# Fitting a minibinder to an acidic, aromatic surface

How can a small protein hold a surface where charged groups, which favor water, lie beside aromatic rings, which favor burial? This site on a CHC2 zinc finger domain-containing protein from Streptosporangiaceae poses that problem to a 92-residue minibinder. Every structure and every effect on binding described here comes from computation, not experiment.

Target sequence: MTDNEWETTSFPQYTDQQEAEIIRRSPIVDVARDLGITVADRGDGNFTGVCPWCQPSDFVIYSDEGNWICYGCSESGRDVLILVCKVRELWRADAIQWLEQRLNRQASQ

Starting binder: QRYELLTVPRYFNILVDQIDDPALRAEIREQLDAAKQARDGPQLLLRALRRFRERASARDRPVIDERIALIRLALRERPKGGPVRVLVRIPQ

Folding the sequences together gives this model.
Amino acid sequence: MTDNEWETTSFPQYTDQQEAEIIRRSPIVDVARDLGITVADRGDGNFTGVCPWCQPSDFVIYSDEGNWICYGCSESGRDVLILVCKVRELWRADAIQWLEQRLNRQASQ
Amino acid sequence: QRYELLTVPRYFNILVDQIDDPALRAEIREQLDAAKQARDGPQLLLRALRRFRERASARDRPVIDERIALIRLALRERPKGGPVRVLVRIPQ
């Protein structure tokens, strides 16, 4: 068994459509709360909270666009999938699986 | 000493501070961040580390080799339905 063979065959791949669908079904404010980020409505489409990395209350979610940024430490992302990757320290494929499992738990309730 | 059960990206991120060259350390952090967001993340990071290994000092090269081995192990050992987790001793 060669190391290159393992590198090319075992990691799951998702299509753009599969990723877009999981992002669409995963509201970023709800996911942020499931990740342990306290956020509060500060106005239309914006939520503010405590940054999970640097701790000030400069973490902002733009829920209409689906992106987020901490103005204190400049961590940012364009969607909820990147938020999961960065908060849970996961590869992208593992973050997608985390979101799928979240949806499955909600569907069974 | 204490032990924690960490994901591979988290353990890698903690260990990046062991790279002595600050420019190389910053480049490796940037590549880990990009890799977490990419479909081929582990493969992209391996490719980048092999390039960085060519530039690395004799002091940093073994540190990079350990990270390459860690990612290759994680790819080989990945369970279905979840991330590989590694029991690690946390540096003091």
């Amino acid at each position: 068994m060669t190391d290159n063979e393992w590198e090319t065959t075992s990691f799951p791949q998702y299509t753009d459509q599969q990723e877009a669908e999981i992002i669409r079904r995963s509201p970023i404010v709800d996911v942020a709360r499931d990740l342990g980020i306290t956020v509060a409505d500060r106005g239309d489409g914006n939520f503010t909270g405590v940054c999970p990395w640097c701790q000030p209350s400069d973490f902002v979610i733009y829920s209409d666009e689906g992106n987020w940024i901490c103005y204190g430490c400049s961590e940012s992302g364009r969607d909820v999938l990147i938020l999961v990757c960065k908060v849970r320290e996961l590869w992208r494929a593992d973050a997608i699986q985390w979101l799928e499992q979240r949806l499955n738990r909600q569907a069974s309730q | 000493q204490r032990y924690e059960l960490l994901t591979v990206p988290r353990y890698f991120n903690i260990l990046v501070d062991q790279i002595d060259d600050p420019a190389l350390r910053a480049e490796i952090r940037e590549q880990l961040d990009a890799a977490k967001q990419a479909r081929d993340g582990p493969q992209l990071l391996l490719r980048a580390l092999r390039r960085f290994r060519e530039r690395a000092s004799a002091r940093d090269r073994p540190v990079i080799d350990e990270r390459i081995a860690l990612i290759r192990l994680a790819l080989r050992e990945r369970p279905k339905g979840g991330p590989v987790r590694v029991l690690v001793r946390i540096p003091q």

Each mutant is built on and compared with the baseline, the best design so far. All mutations are in the binder.

## 1. Asp33Glu and Arg39Ala

Would Asp33Glu with Arg39Ala tighten or loosen the predicted grip on the target?

Result: Loosen it, in the model, so the starting design remains the baseline. In helix 2, binder Asp33 forms a salt bridge with target Lys86 that the longer glutamate fails to keep. The binder's loop residue Arg39 pairs with target Asp16 and Glu19 and hydrogen-bonds to the backbone of target Tyr14, none of which alanine can do. Either loss could matter.

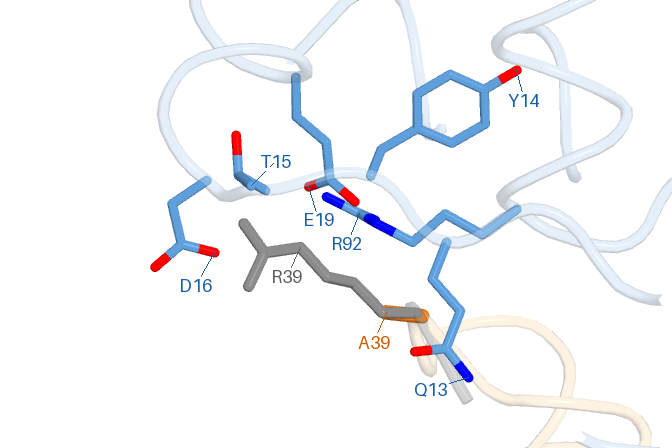
Arg39Ala, with the old side chain in gray, the new in orange, and target residues including Tyr14, Asp16 and Glu19 in blue. These views use one predicted model apiece and draw its polar contacts as dashes; the text goes by what most predictions agree on, which may be fewer bonds.

## 2. Ala38Gln and Leu75Phe

How does the Ala38Gln, Leu75Phe mutant bind compared with the baseline?

Result: It is predicted to bind more weakly and is set aside. Binder loop position 38 only grazes target Arg92 with either side chain. In helix 4, binder Leu75 rests against target Glu7 and Phe11, whereas phenylalanine meets target Trp6 instead, perhaps because its ring fits the original space poorly.

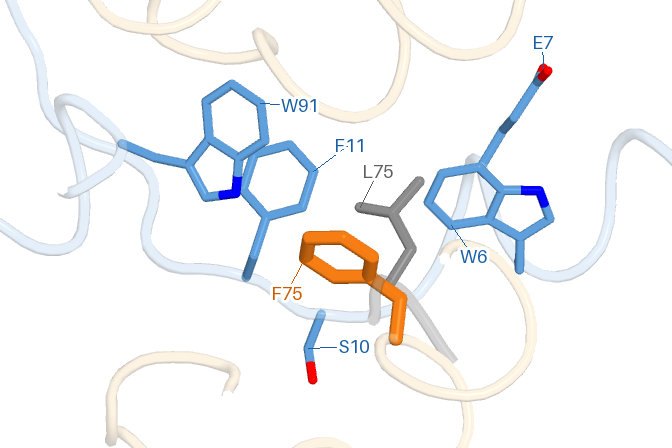
Leu75Phe beside target Trp6, Glu7, Phe11 and Trp91.

## 3. Thr7His and Leu75Tyr

Would Thr7His with Leu75Tyr make modelled binding weaker or stronger?

Result: Weaker, by prediction, and the baseline stands. In strand 1, binder His7 leans on target Leu90 but lacks threonine's hydrogen bond to the backbone of target Glu89. Binder Tyr75 hydrogen-bonds with target Trp6 and Trp91 yet, like phenylalanine, leaves target Glu7 and Phe11. The new bonds apparently do not repay the losses.

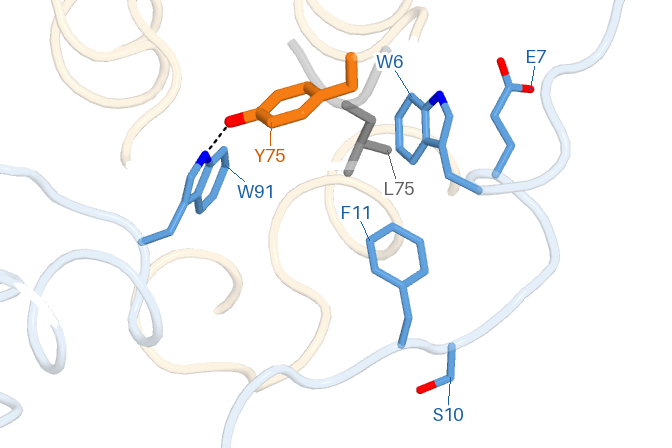
Leu75Tyr beside target Trp6, Glu7, Phe11 and Trp91.

## 4. Pro9Phe and Pro83Asp

Would Pro9Phe with Pro83Asp tighten or loosen the computed grip?

Result: Loosen it greatly, the model predicts, and neither is kept. Binder Pro9, in helix 1, nestles against target Glu89, Leu90 and Trp91, while the binder's loop residue Pro83 lies on target Leu90 and Asp94. The mutant cannot be placed reliably, so explanations are guesses: phenylalanine may be too bulky, and aspartate may repel target Asp94.

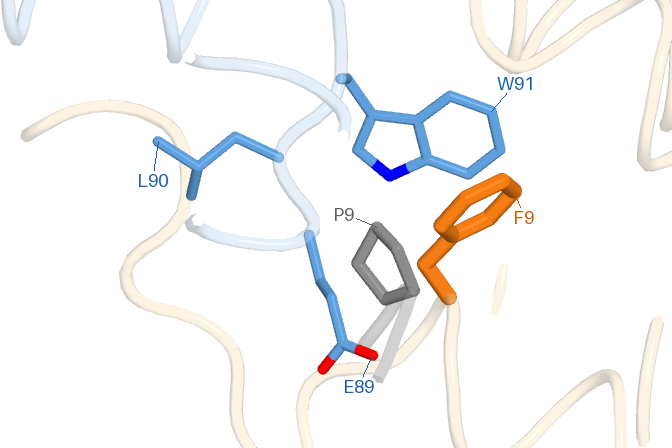
Pro9Phe with target Glu89, Leu90 and Trp91.

## 5. Gln43Pro and Arg72His

How does binding with Gln43Pro and Arg72His compare with the baseline?

Result: The mutant is predicted to bind more tightly and becomes the baseline. In helix 3, binder position 43 gives up a hydrogen bond to the backbone of target Glu7. In helix 4, position 72 loses its salt bridges to target Asp3 and Glu7, and binder Arg50 also parts from that glutamate. Binder Ile71 newly meets target Trp91, which may help, but the contacts, mostly losses, do not readily explain the gain.

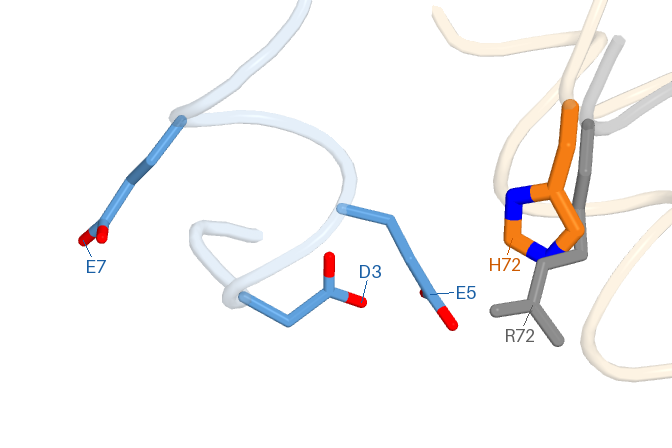
Arg72His near target Asp3, Glu5 and Glu7.

## 6. Leu46Tyr and Arg76Ala

Is weaker or stronger binding expected from Leu46Tyr with Arg76Ala?

Result: Far weaker, as computed, so both are dropped. In the baseline, binder Leu46 in helix 3 has no lasting target contact, and binder Arg76 in helix 4 merely brushes target Ser10. The mutant yields no trustworthy bound structure, and the old contacts leave so large an effect unexplained.

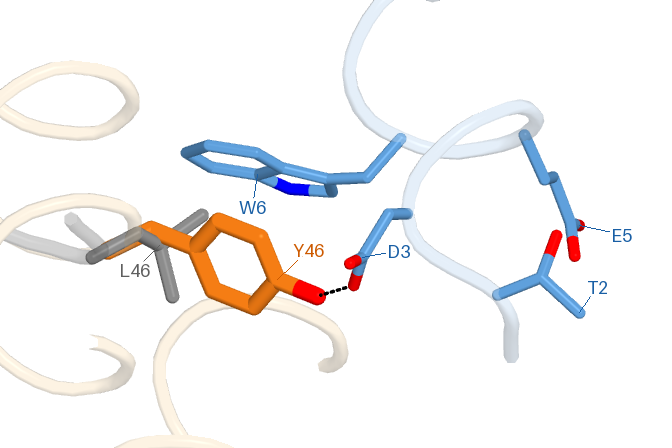
Leu46Tyr with target Thr2, Asp3, Glu5 and Trp6.

## 7. Thr7Val and Gln37Asn

Would Thr7Val with Gln37Asn tighten or loosen the modelled hold?

Result: Loosen it sharply, by prediction, leaving the baseline unchanged. Valine resembles binder Thr7 in shape but lacks the hydroxyl that bonds to the backbone of target Glu89. In helix 2, binder Gln37 touches target Ile82 and makes a backbone hydrogen bond with target Arg92, and asparagine may be too short to do likewise. The mutant's placement is too uncertain to check either idea.

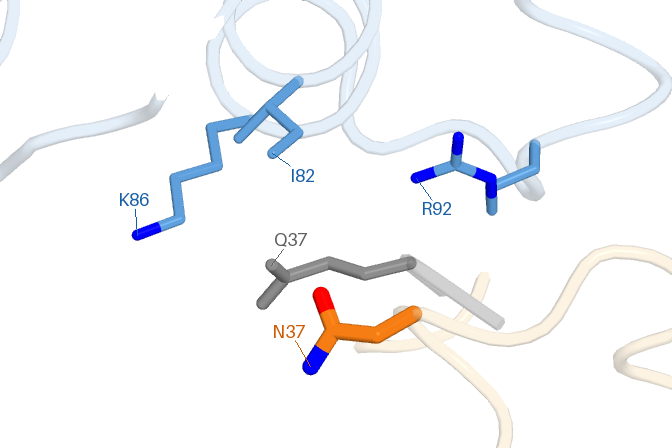
Gln37Asn with target Ile82, Lys86 and Arg92.

## 8. Val8Ala and Arg78Glu

How does the Val8Ala, Arg78Glu mutant compare with the baseline?

Result: Its computed binding is weaker, and it is discarded. Binder Val8, in helix 1, only skims target Trp91. The binder's loop residue Arg78 lies against target Pro12, pairs with target Asp94 and hydrogen-bonds to target Gln97. Glutamate loses these partners and bonds backbone to backbone with target Glu7 as the binder shifts. Repulsion from target Asp94 is a plausible cause.

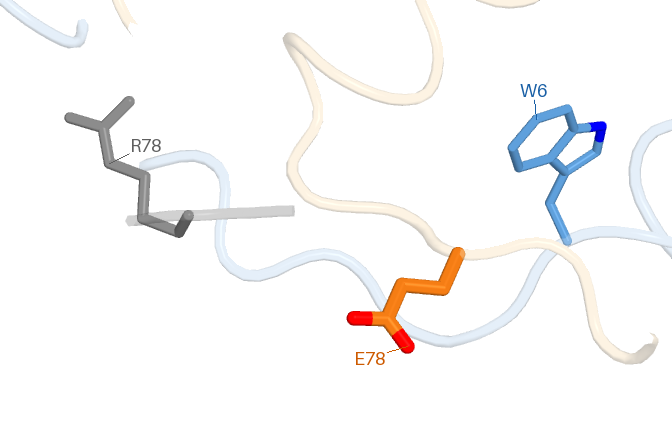
Arg78Glu near target Trp6, with the old binder laid onto the new pose.

## 9. Gly81Gln and Pro83Tyr

Would Gly81Gln with Pro83Tyr make predicted binding weaker or stronger?

Result: Weaker, the model suggests, so neither loop mutation is retained. Binder Gly81 makes a backbone hydrogen bond to target Gln101, which its replacement hardly reaches. Binder Tyr83 adds contact with target Leu90, but binder Ile71 leaves target Trp91 and binder Arg78 releases target Gln97. The added bulk may unsettle the loop.

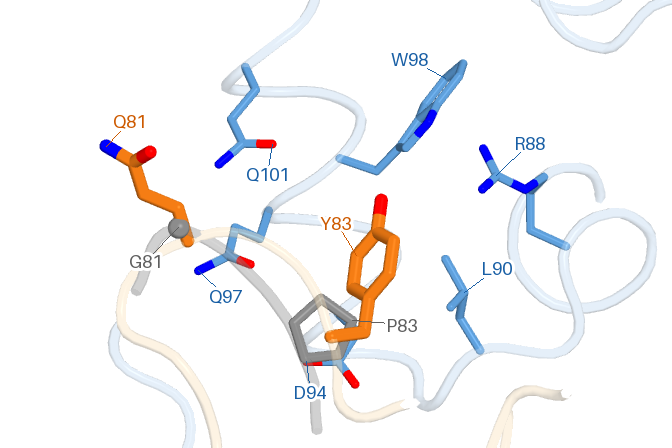
Pro83Tyr and Gly81Gln among target Leu90, Asp94, Gln97 and Gln101.

## 10. Lys36Met and Leu44Gln

Would Lys36Met with Leu44Gln tighten or loosen the predicted grip?

Result: Tighten it, as modelled, and both join the baseline. In helix 2, binder Met36 keeps lysine's packing against target Glu89 and Trp91 and its backbone bond with target Arg92. Binder position 44, in helix 3, has no steady target partner either way. An uncharged chain may suit the tryptophan better, and binder Arg39 no longer sits near the like charge of target Arg92, but neither mutation can be credited alone.

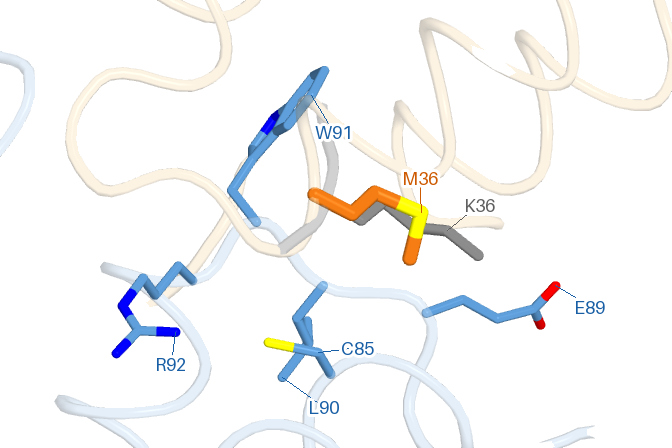
Lys36Met beside target Glu89, Trp91 and Arg92.

## 11. Leu75Ile and Arg89Glu

How does the Leu75Ile, Arg89Glu mutant bind relative to the baseline?

Result: It is expected to bind more tightly and takes over as the baseline. Binder Ile75 retains target Trp6 and Phe11 while exchanging target Glu7 for Met1 and Thr9. Next door, binder Arg76 gains a salt bridge to target Glu5. Binder position 89, in strand 2, has no stable target contact before or after. Isoleucine's branching may seat helix 4 better, though the charge reversal could also contribute.

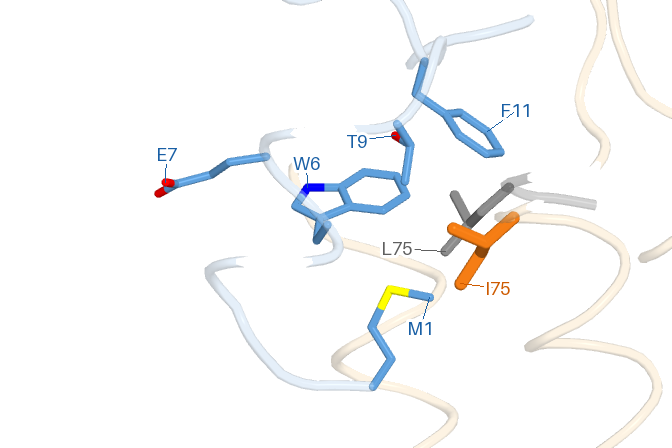
Leu75Ile among target Met1, Trp6, Glu7, Thr9 and Phe11.

## 12. Asp40Glu and Gly81Asn

Is weaker or stronger binding expected from Asp40Glu with Gly81Asn?

Result: Stronger, by prediction, and both loop mutations carry forward. Binder Asp40 hydrogen-bonds to target Trp6, whereas glutamate only grazes target Phe11 and Gln13. Binder Asn81 preserves the backbone bond to target Gln101 that the earlier glutamine mutant loses. Some packing against target Met1 and Trp6 disappears, so the contacts offer no clear reason for the improvement.

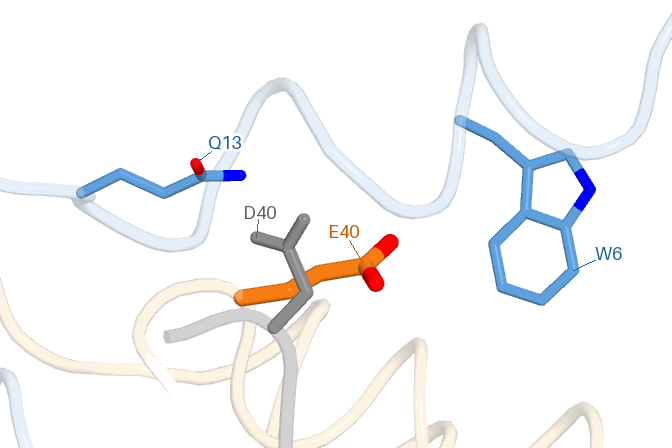
Asp40Glu near target Trp6 and Gln13.

## 13. Pro9Leu and Ile75Leu

Would Pro9Leu with Ile75Leu tighten or loosen the computed hold?

Result: Loosen it severely, in the model, so the baseline stays. No dependable complex emerges. Binder Ile75 touches target Glu7 in the baseline, but earlier baselines tolerate leucine there. Suspicion therefore falls on losing binder Pro9, whose compact ring may fit target Glu89, Leu90 and Trp91 as neither leucine nor phenylalanine can.

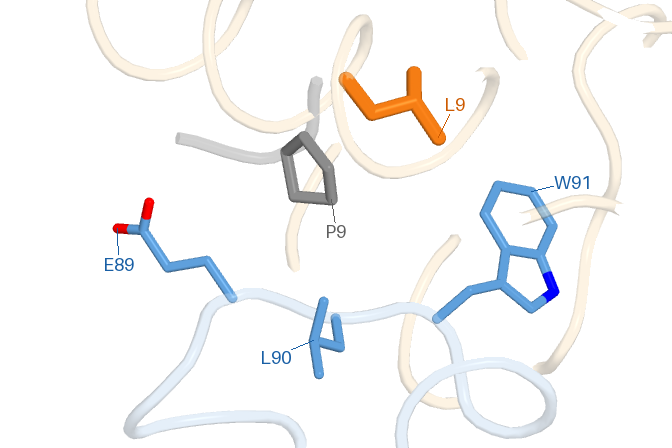
Pro9Leu with target Glu89, Leu90 and Trp91.

## 14. Gln37Asn and Lys80Pro

How does binding with Gln37Asn and Lys80Pro compare with the baseline?

Result: It is predicted to be weaker, and neither is adopted. Binder Asn37 only brushes target Ile82 and Arg92, losing glutamine's packing and hydrogen bond. Binder loop position 80 scarcely reaches target Gln97 in either form. Both mutants carrying Asn37 fare worse, suggesting that glutamine's extra length matters.

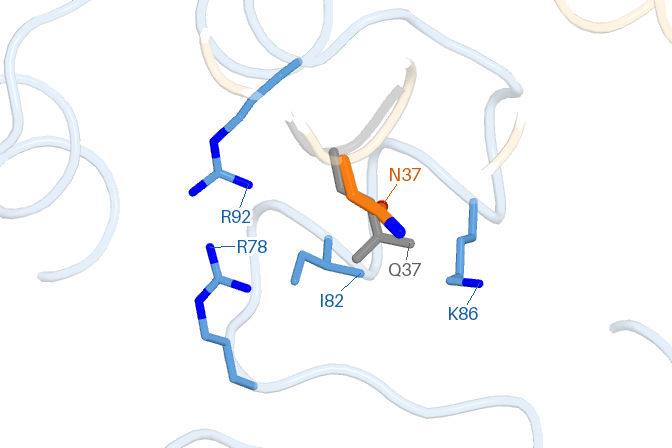
Gln37Asn beside target Ile82, Lys86 and Arg92.

## 15. Arg10Leu and Arg78Tyr

Would Arg10Leu with Arg78Tyr make modelled binding weaker or stronger?

Result: Much weaker, as computed, and the baseline holds. In helix 1, binder Leu10 still touches target Glu89 but cannot form arginine's salt bridge. Binder Tyr78 keeps the packing against target Phe11 and Pro12, yet offers target Asp94 only a neutral hydrogen bond. Binder Asn81 and Pro83 also let go of target Gln101 and Leu90, respectively. Packing seems a poor substitute for charge pairing here.

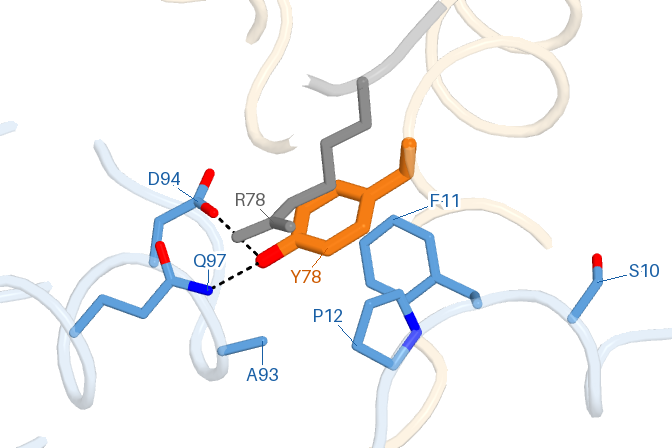
Arg78Tyr among target Phe11, Pro12, Asp94 and Gln97.

## 16. His72Arg and Asn81Gly

Would His72Arg with Asn81Gly tighten or loosen the predicted grip?

Result: Neither, likely: computed binding is about equal, and the baseline is kept. Binder Arg72 regains salt bridges to target Asp3 and Glu7, while binder Gly81 loses target Gln101 and binder Arg39 loses its pairing with target Glu19. The changes may cancel, or each may count for little.

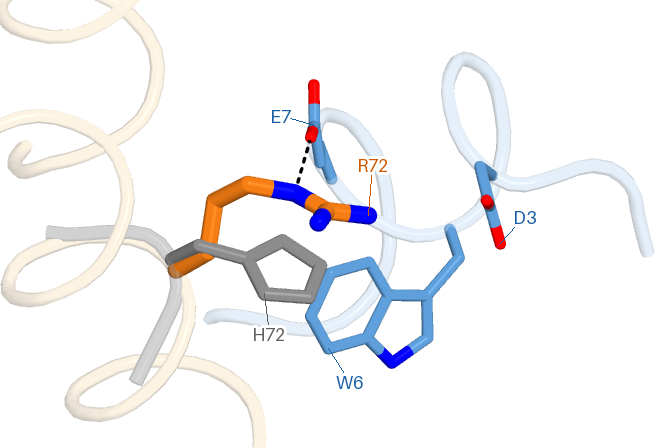
His72Arg near target Asp3, Trp6 and Glu7.

## Which design comes out best?

Mutant 12 does, with predicted binding far stronger than that of the starting design. It carries Lys36Met, Asp40Glu, Gln43Pro, Leu44Gln, Arg72His, Leu75Ile, Gly81Asn and Arg89Glu.

Final binder: QRYELLTVPRYFNILVDQIDDPALRAEIREQLDAAMQAREGPPQLLRALRRFRERASARDRPVIDERIALIHLAIRERPKNGPVRVLVEIPQ

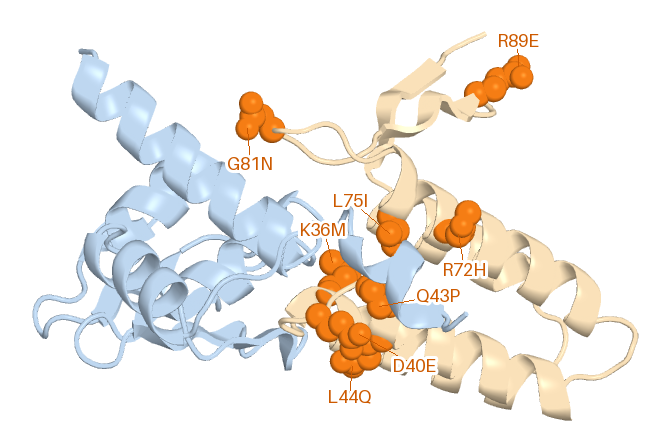
The final complex, with the target in pale blue, the binder in pale orange and side chains that differ from the start as orange spheres.

## What does this target want from a binder?

Because the mutations come in pairs, preferences at single positions are inferences. The predictions favor a nonpolar cradle for target Trp91, built from binder Val8, Pro9, Leu32, Met36, Pro42, Leu45 and Ile71. Around it, they favor binder arginines facing acids: Arg10 at target Glu89, Arg39 at target Asp16 and Glu19, and Arg78 at target Asp94. They also favor threonine's hydroxyl at binder position 7, glutamine's reach at 37, an aliphatic side chain such as isoleucine at 75, and a loop with asparagine at 81 and proline at 83.

The predictions disfavor larger residues in place of binder Pro9, aromatic rings at position 75, a shorter amide at 37, and removal of those arginines' charges. Yet not every salt bridge appears worth pursuing: the mutant that restores binder Arg72 brings no net predicted gain.